Substitutions in a nanobody against a bacterial Se/S carrier-like protein

The target is a bacterial putative Se/S carrier protein-like domain-containing protein.

Target sequence: MKFERYIYLMVRDGLIIFNSVHKVMSAEKYLKSCGVNAKVMPVPRQLSSDCGLALVFPLDELEVTRTVLAEPEYAEHSLYALEAGGEYRLMR

Starting nanobody, numbered sequentially along the chain: QVQLQESGGGLVEAGGSLRLSCLGSGLTSEVYRYGWFRQAPGKEREFVASINRHGTITNYADSVKGRFTISRDNAKNTVYLQMSSLKPEDTAVYYCAGKQLGEPLVWGQGTQVTVSS

Backbone model:
């Protein structure tokens, strides 16, 4: 897959990984109801060789997204930012 | 599917002004940020400006700050680039780009801007 570095200059993507497909689907619905433009996508290969689903969202919506992820149901997650050059960086 | 079409390019004297337009069609509700890029002959394509779909967040390349303004008219599905105080080094093909979540950028065909001294 060819990374297009101009994406970084527009807006970075954020990525959320859960341990459960049910959590991915429910989090997508909840995030959308809060106005976050979230979308389900396959977990990128650099992050896992296993089949799985992740949520992608615009990183400039991070504050609202973190509020949703603070709910007990979603507390177990990994949050990443897409960096220049196509690398995903784990966020705190 | 989103399609973008630029217009408004042309020949202008240094110090002059032009307004570029980028008309979006198709699934424009999927685009949450638009941008302008430019490419001069023999150079890499470079970022010029970007705007979110609400018009509340804008970014500019340092080389154009204070001279160029990006804006949008949601009712017309159009993004504008108002260029003022143009310089010969602004000569380039200008491209509109749209960002859909998790996808590569969607590009327009480009519009030529030529600034004569």
């Amino acid at each position: 897959m060819k990374f297009e570095r101009y994406i970084y200059l527009m807006v970075r993507d954020g990525l959320i990984i859960f341990n459960s497909v049910h959590k991915v689907m429910s989090a997508e619905k909840y995030l959308k109801s809060c106005g976050v433009n979230a979308k389900v996508m396959p977990v990128p290969r650099q992050l896992s060789s296993d089949c799985g689903l992740a949520l992608v969202f615009p990183l400039d919506e991070l504050e609202v997204t973190r509020t949703v992820l603070a709910e007990p149901e979603y507390a177990e997650h990994s949050l990443y930012a897409l960096e220049a050059g196509g690398e995903y960086r784990l966020m705190r | 599917q989103v399609q973008l079409q630029e217009s408004g390019g042309g020949l202008v004297e240094a110090g002059g002004s032009l307004r570029l337009s980028c008309l979006g069609s198709g699934l424009t509700s999927e685009v949450y940020r638009y941008g302008w890029f430019r490419q001069a002959p023999g150079k890499e394509r470079e970022f010029v400006a970007s705007i979110n779909r609400h018009g509340t967040i804008t970014n500019y390349a340092d080389s154009v700050k204070g001279r160029f303004t990006i804006s949008r008219d949601n009712a017309k599905n159009t993004v504008y680039l108002q260029m003022s105080s143009l310089k010969p080094e602004d000569t380039a093909v200008y491209y509109c780009a749209g960002k859909q979540l998790g996808e590569p950028l969607v590009w327009g065909q480009g519009t030529q801007v030529t600034v004569s001294s």

All structures and binding changes here are computed predictions, not measurements.

Problem: How does binding shift, if at all, with Y32->L in the binder's CDR1?

Solution: It is predicted to hold level. Tyrosine packs on target V11 and P58 and hydrogen-bonds to D13. Leucine gives up that bond and rests on N37 and P58, while binder K99 and L101 gain contacts that may compensate. The parent sequence, meaning the best design so far, stays unchanged.

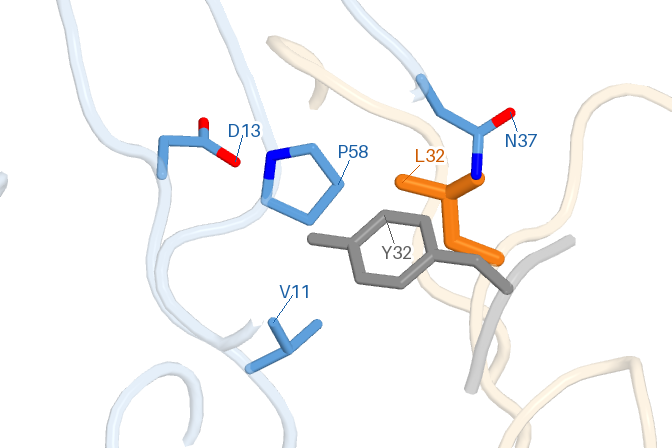
Y32->L near target V11, D13, N37 and P58, with the old side chain gray, the new one orange and target residues blue. Dashes in these pictures mark polar contacts in a single prediction; the text counts only contacts that most of the models share.

Problem: Does E103->Q in CDR3 make the binder less sticky?

Solution: No, it is modelled as about equally sticky and is not kept. Glutamate only grazes target I7 and glutamine makes no lasting contact, so this charge seems unimportant.

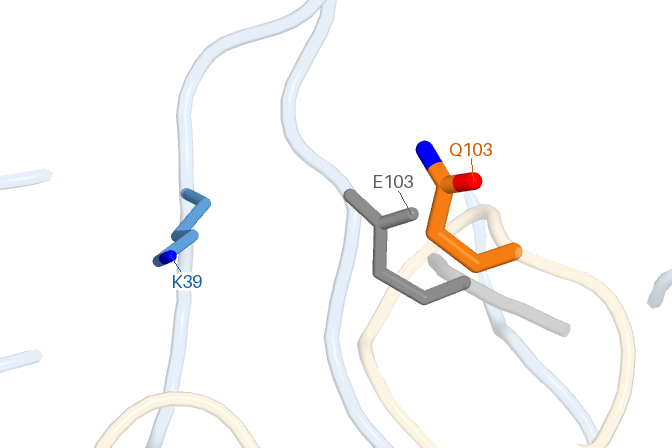
E103->Q, shown with target K39.

Problem: How does P104->N in CDR3 rate as a modification?

Solution: Neutral, by prediction. Proline just brushes target E4, whereas asparagine packs on F3 and E4 and hydrogen-bonds to the K2 and E4 backbone. The added contacts bring no evident benefit, and proline stays.

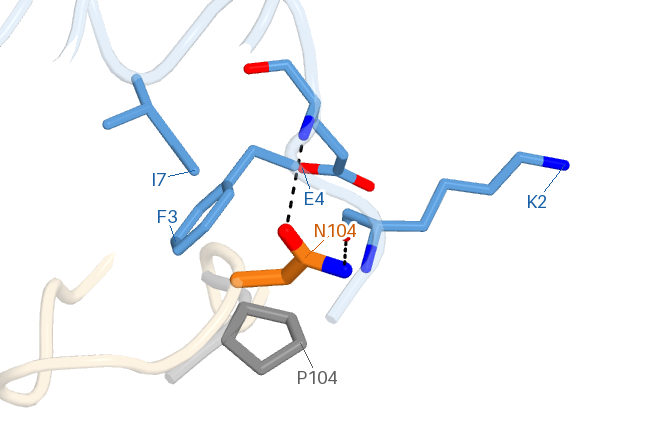
P104->N near target K2, F3, E4 and I7.

Problem: Should R33->D in CDR1 bind worse than the parent sequence?

Solution: No, it is expected to bind better, and it is carried forward. Both residues pack on the target loop at M10 and V11. Arginine's hydrogen bond to the M10 backbone and salt bridge with D60 give way to an aspartate bond to the V11 backbone. An acid can accept a hydrogen bond from a backbone NH, which may suit this loop. Binder L101 also gains a backbone bond to target K39, while binder Y32 loses its bond to D13.

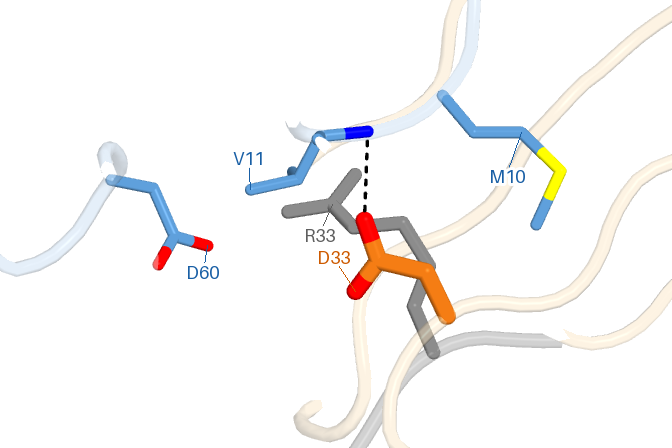
R33->D near target M10, V11 and D60.

Problem: Is N52->Y + G102->L, in CDR2 and CDR3, a tighter or a looser binder?

Solution: Far looser, as computed, and it is dropped. In the parent sequence, N52 lies at the edge of target D60, and G102 bonds through its backbone to target D13. The variant has no reliable placement, so neither substitution can be singled out.

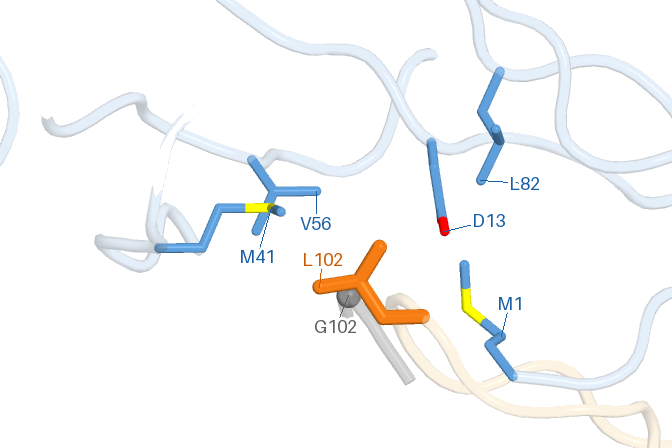
G102->L near target D13, M41, V56 and L82.

Problem: Which way does binding move with G35->Y in the binder's CDR1?

Solution: Sharply downward in the prediction, so glycine stays. It makes only slight contact with target M10, yet with tyrosine no trustworthy complex emerges. There may be no room here for a large ring.

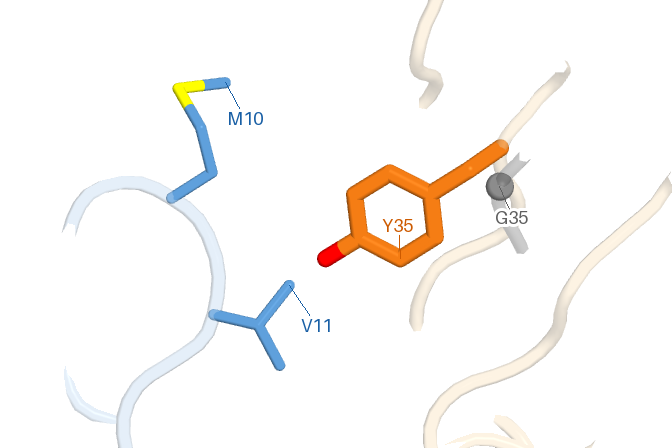
Binder G35->Y near target M10 and V11.

Problem: What happens to binding with D33->I + N52->D + G102->Y?

Solution: It is predicted to fall steeply, with no dependable binding arrangement, and the variant is discarded. Isoleucine cannot make D33's side-chain bond to target V11, aspartate at 52 brings like charge toward target D60, and tyrosine adds bulk by target D13. Any of these could contribute.

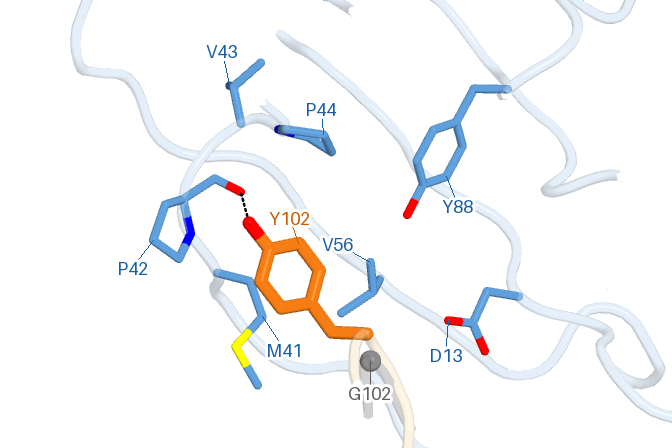
G102->Y near target D13, M41, V56 and Y88.

Problem: Does the binder lose stickiness with Y32->F?

Solution: No, its modelled grip is about the same, and the parent sequence stands. Tyrosine now packs only on target P58, and phenylalanine touches N37 and P58. The hydroxyl appears dispensable.

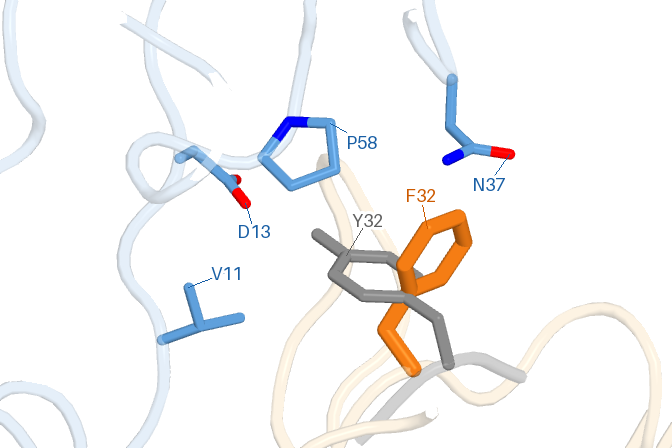
Y32->F near target V11, D13, N37 and P58.

Problem: How would you rate Y32->V?

Solution: Beneficial, according to the prediction, and it joins the parent sequence. Valine adds target N37 to tyrosine's P58 contact, and binder K99 gains packing on target M10. Leucine and phenylalanine reach N37 and P58 too, so those contacts alone do not explain the gain. A compact side chain may simply fit better.

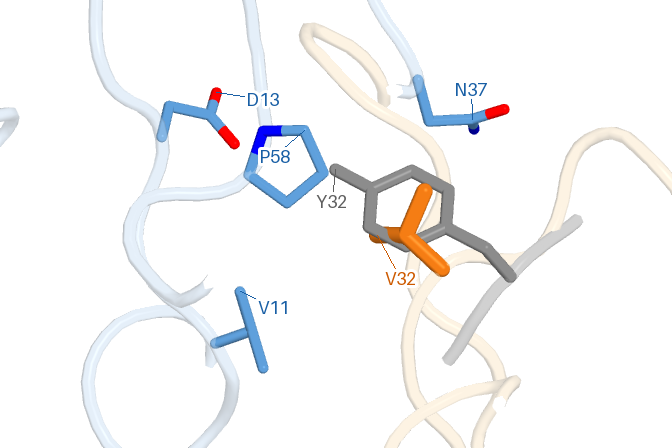
Y32->V near target V11, D13, N37 and P58.

Problem: Should K99->V + L101->F + G102->K, all in CDR3, weaken binding?

Solution: Yes, it is expected to bind far worse and is set aside. Valine cannot form K99's salt bridge with target D13. Phenylalanine enlarges the residue lying on target V56, F57 and P58, and lysine replaces a flexible glycine. With no credible complex, their separate effects are unknown.

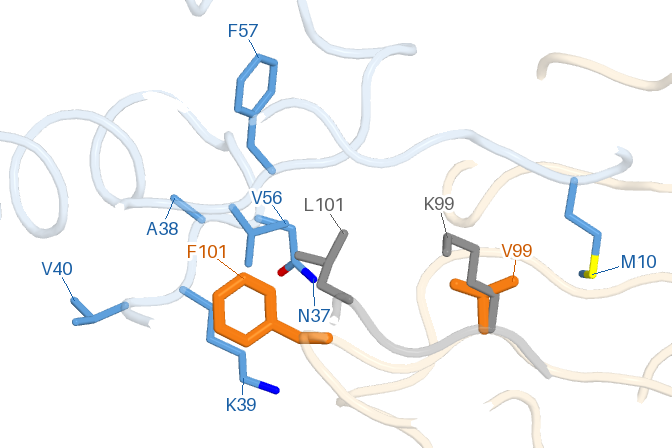
L101->F + K99->V laid onto the earlier design's pose, near target M10, K39, V56 and F57.

Problem: Does T28->I + I57->R + G102->Q, spanning all three CDRs, tighten or loosen binding?

Solution: It tightens predicted binding, and all three are kept. Position 28 has no persistent contact before or after. At 57, packing on target D60 becomes a salt bridge. Q102 retains glycine's backbone bond to target D13, adds hydrogen bonds to D13 and Y88, and packs on M41 and V56. Glutamine's nonpolar stem and polar tip plausibly suit this mixed surface, though the step isolates no single substitution.

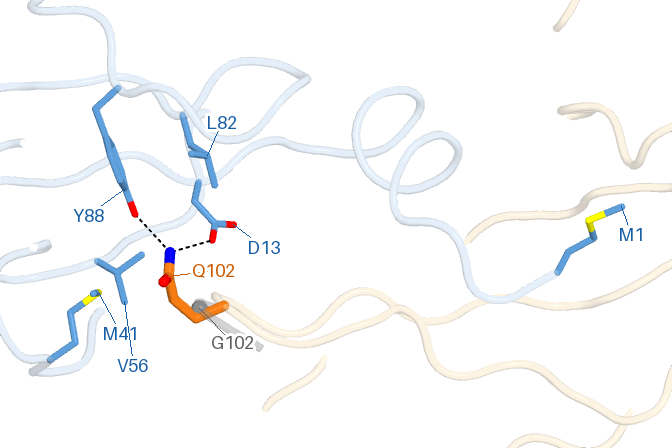
G102->Q near target D13, M41, V56 and Y88.

Problem: In which direction does V32->Y + Q102->L + L105->P move binding?

Solution: Far downward, as modelled, so the parent sequence remains. Y32 recovers its bond to target D13. L102 still packs on target M41 and V56 but loses the bonds to D13 and Y88. In CDR3, P105 abandons leucine's packing on target Y6, I7 and M10. These losses probably outweigh the gains, which include a salt bridge from binder E30 to target K39.

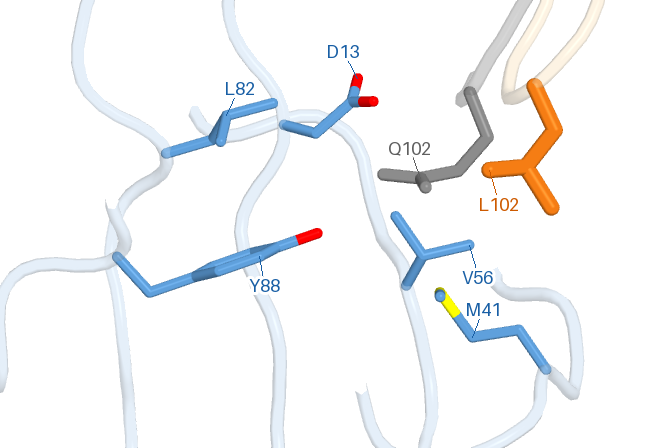
Q102->L near target D13, M41, V56 and Y88.

Problem: How does binding respond to V32->S + N52->R?

Solution: Computed binding drops a long way, and the pair is rejected. Serine only skims target V11 and P58, losing valine's packing. R52 replaces asparagine's hydrogen bond to target D60 with a salt bridge, but binder R57 loses its own bridge to D60, and binder H54 its bond to target E61. The two arginines may compete for one acid.

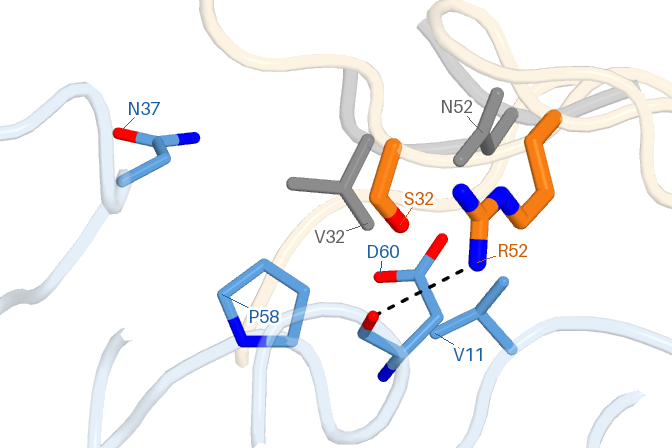
N52->R + V32->S near target V11, N37, P58 and D60.

Problem: Is the binder less sticky with D33->E + R53->Q?

Solution: No, it is predicted to be stickier, and both are carried forward. The longer acid preserves the packing on target M10 and V11 and the bond to the V11 backbone. In CDR2, R53 only grazes target G35 and N37, while glutamine hydrogen-bonds to N37. That amide pairing may help, but neither substitution is tried alone.

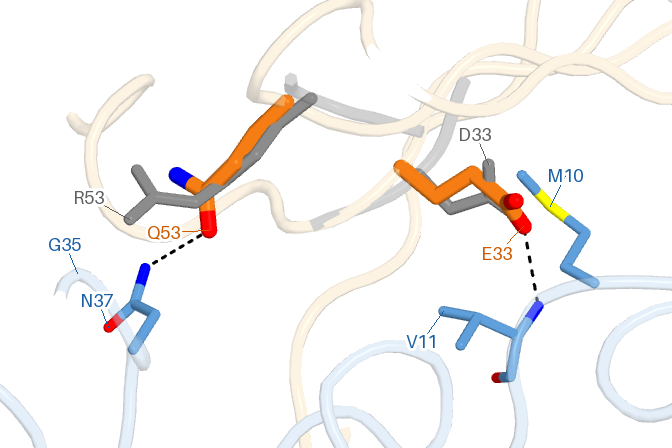
D33->E + R53->Q near target M10, V11, G35 and N37.

Problem: What rating does E103->V earn?

Solution: Neutral, in the model, so it is not adopted. Glutamate brushes target F3 and I7, and valine only I7. Binder F37 and L101 each lose a contact without apparent cost.

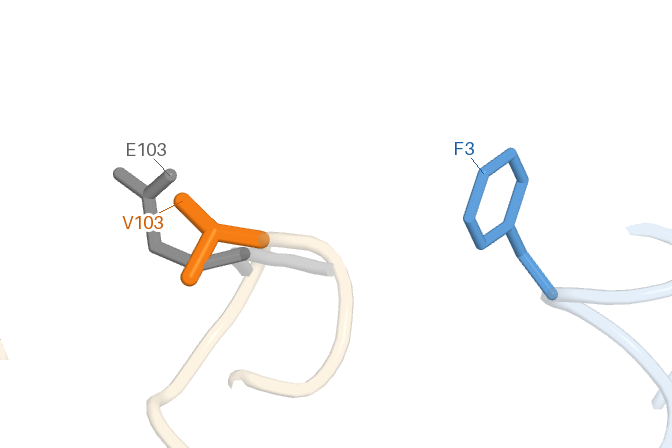
E103->V near target F3.

Problem: Should K99->D bind worse than the parent sequence?

Solution: Yes, far worse by prediction, and lysine stays. It packs on target I7 and M10, bonds to the V11 backbone and forms a salt bridge with D13. Aspartate yields no convincing complex, probably because it is shorter and sets negative charge against D13.

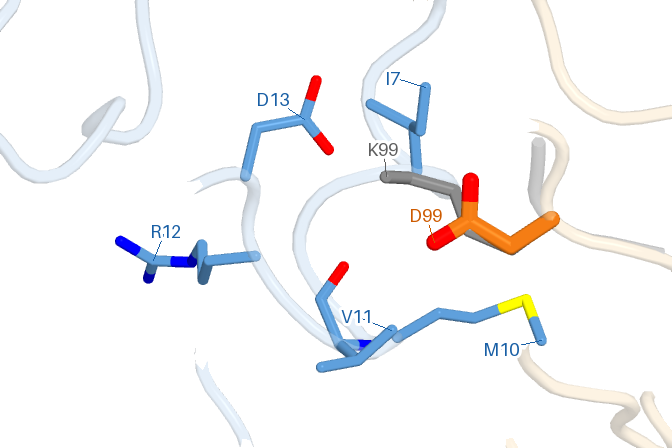
K99->D laid onto the earlier design's pose, near target I7, M10, V11 and D13.

The best design carries T28->I + Y32->V + R33->E + R53->Q + I57->R + G102->Q. It is predicted to bind far better than the start, with a confidently modelled interface.

Final sequence: QVQLQESGGGLVEAGGSLRLSCLGSGLISEVVEYGWFRQAPGKEREFVASINQHGTRTNYADSVKGRFTISRDNAKNTVYLQMSSLKPEDTAVYYCAGKQLQEPLVWGQGTQVTVSS

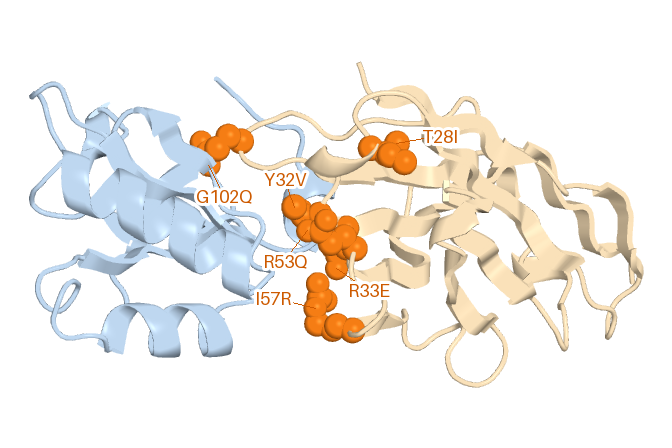
The final complex, with the target pale blue, the binder pale orange and side chains that differ from the start as orange spheres.

The predictions favor a binder that covers the target's Y6, I7, L9 and M10 with nonpolar side chains, here framework F37, F47 and W107 together with CDR3 L105. Binder L101 covers the strand surface at V56, F57 and P58. Around this packing, they favor lysine at binder 99 facing target D13, an acid at 33 by the V11 backbone, and compact valine at 32. Glutamine at 53 and 102 and arginine at 57 also feature, though their support comes only from combined substitutions. Positions 103 and 104 tolerate the changes tried.

The predictions disfavor an acid at binder 99 and a bulky ring at binder 35. Less certainly, they argue against replacing N52, putting proline at 105, or giving 102 a large nonpolar side chain that cannot hydrogen-bond to target D13.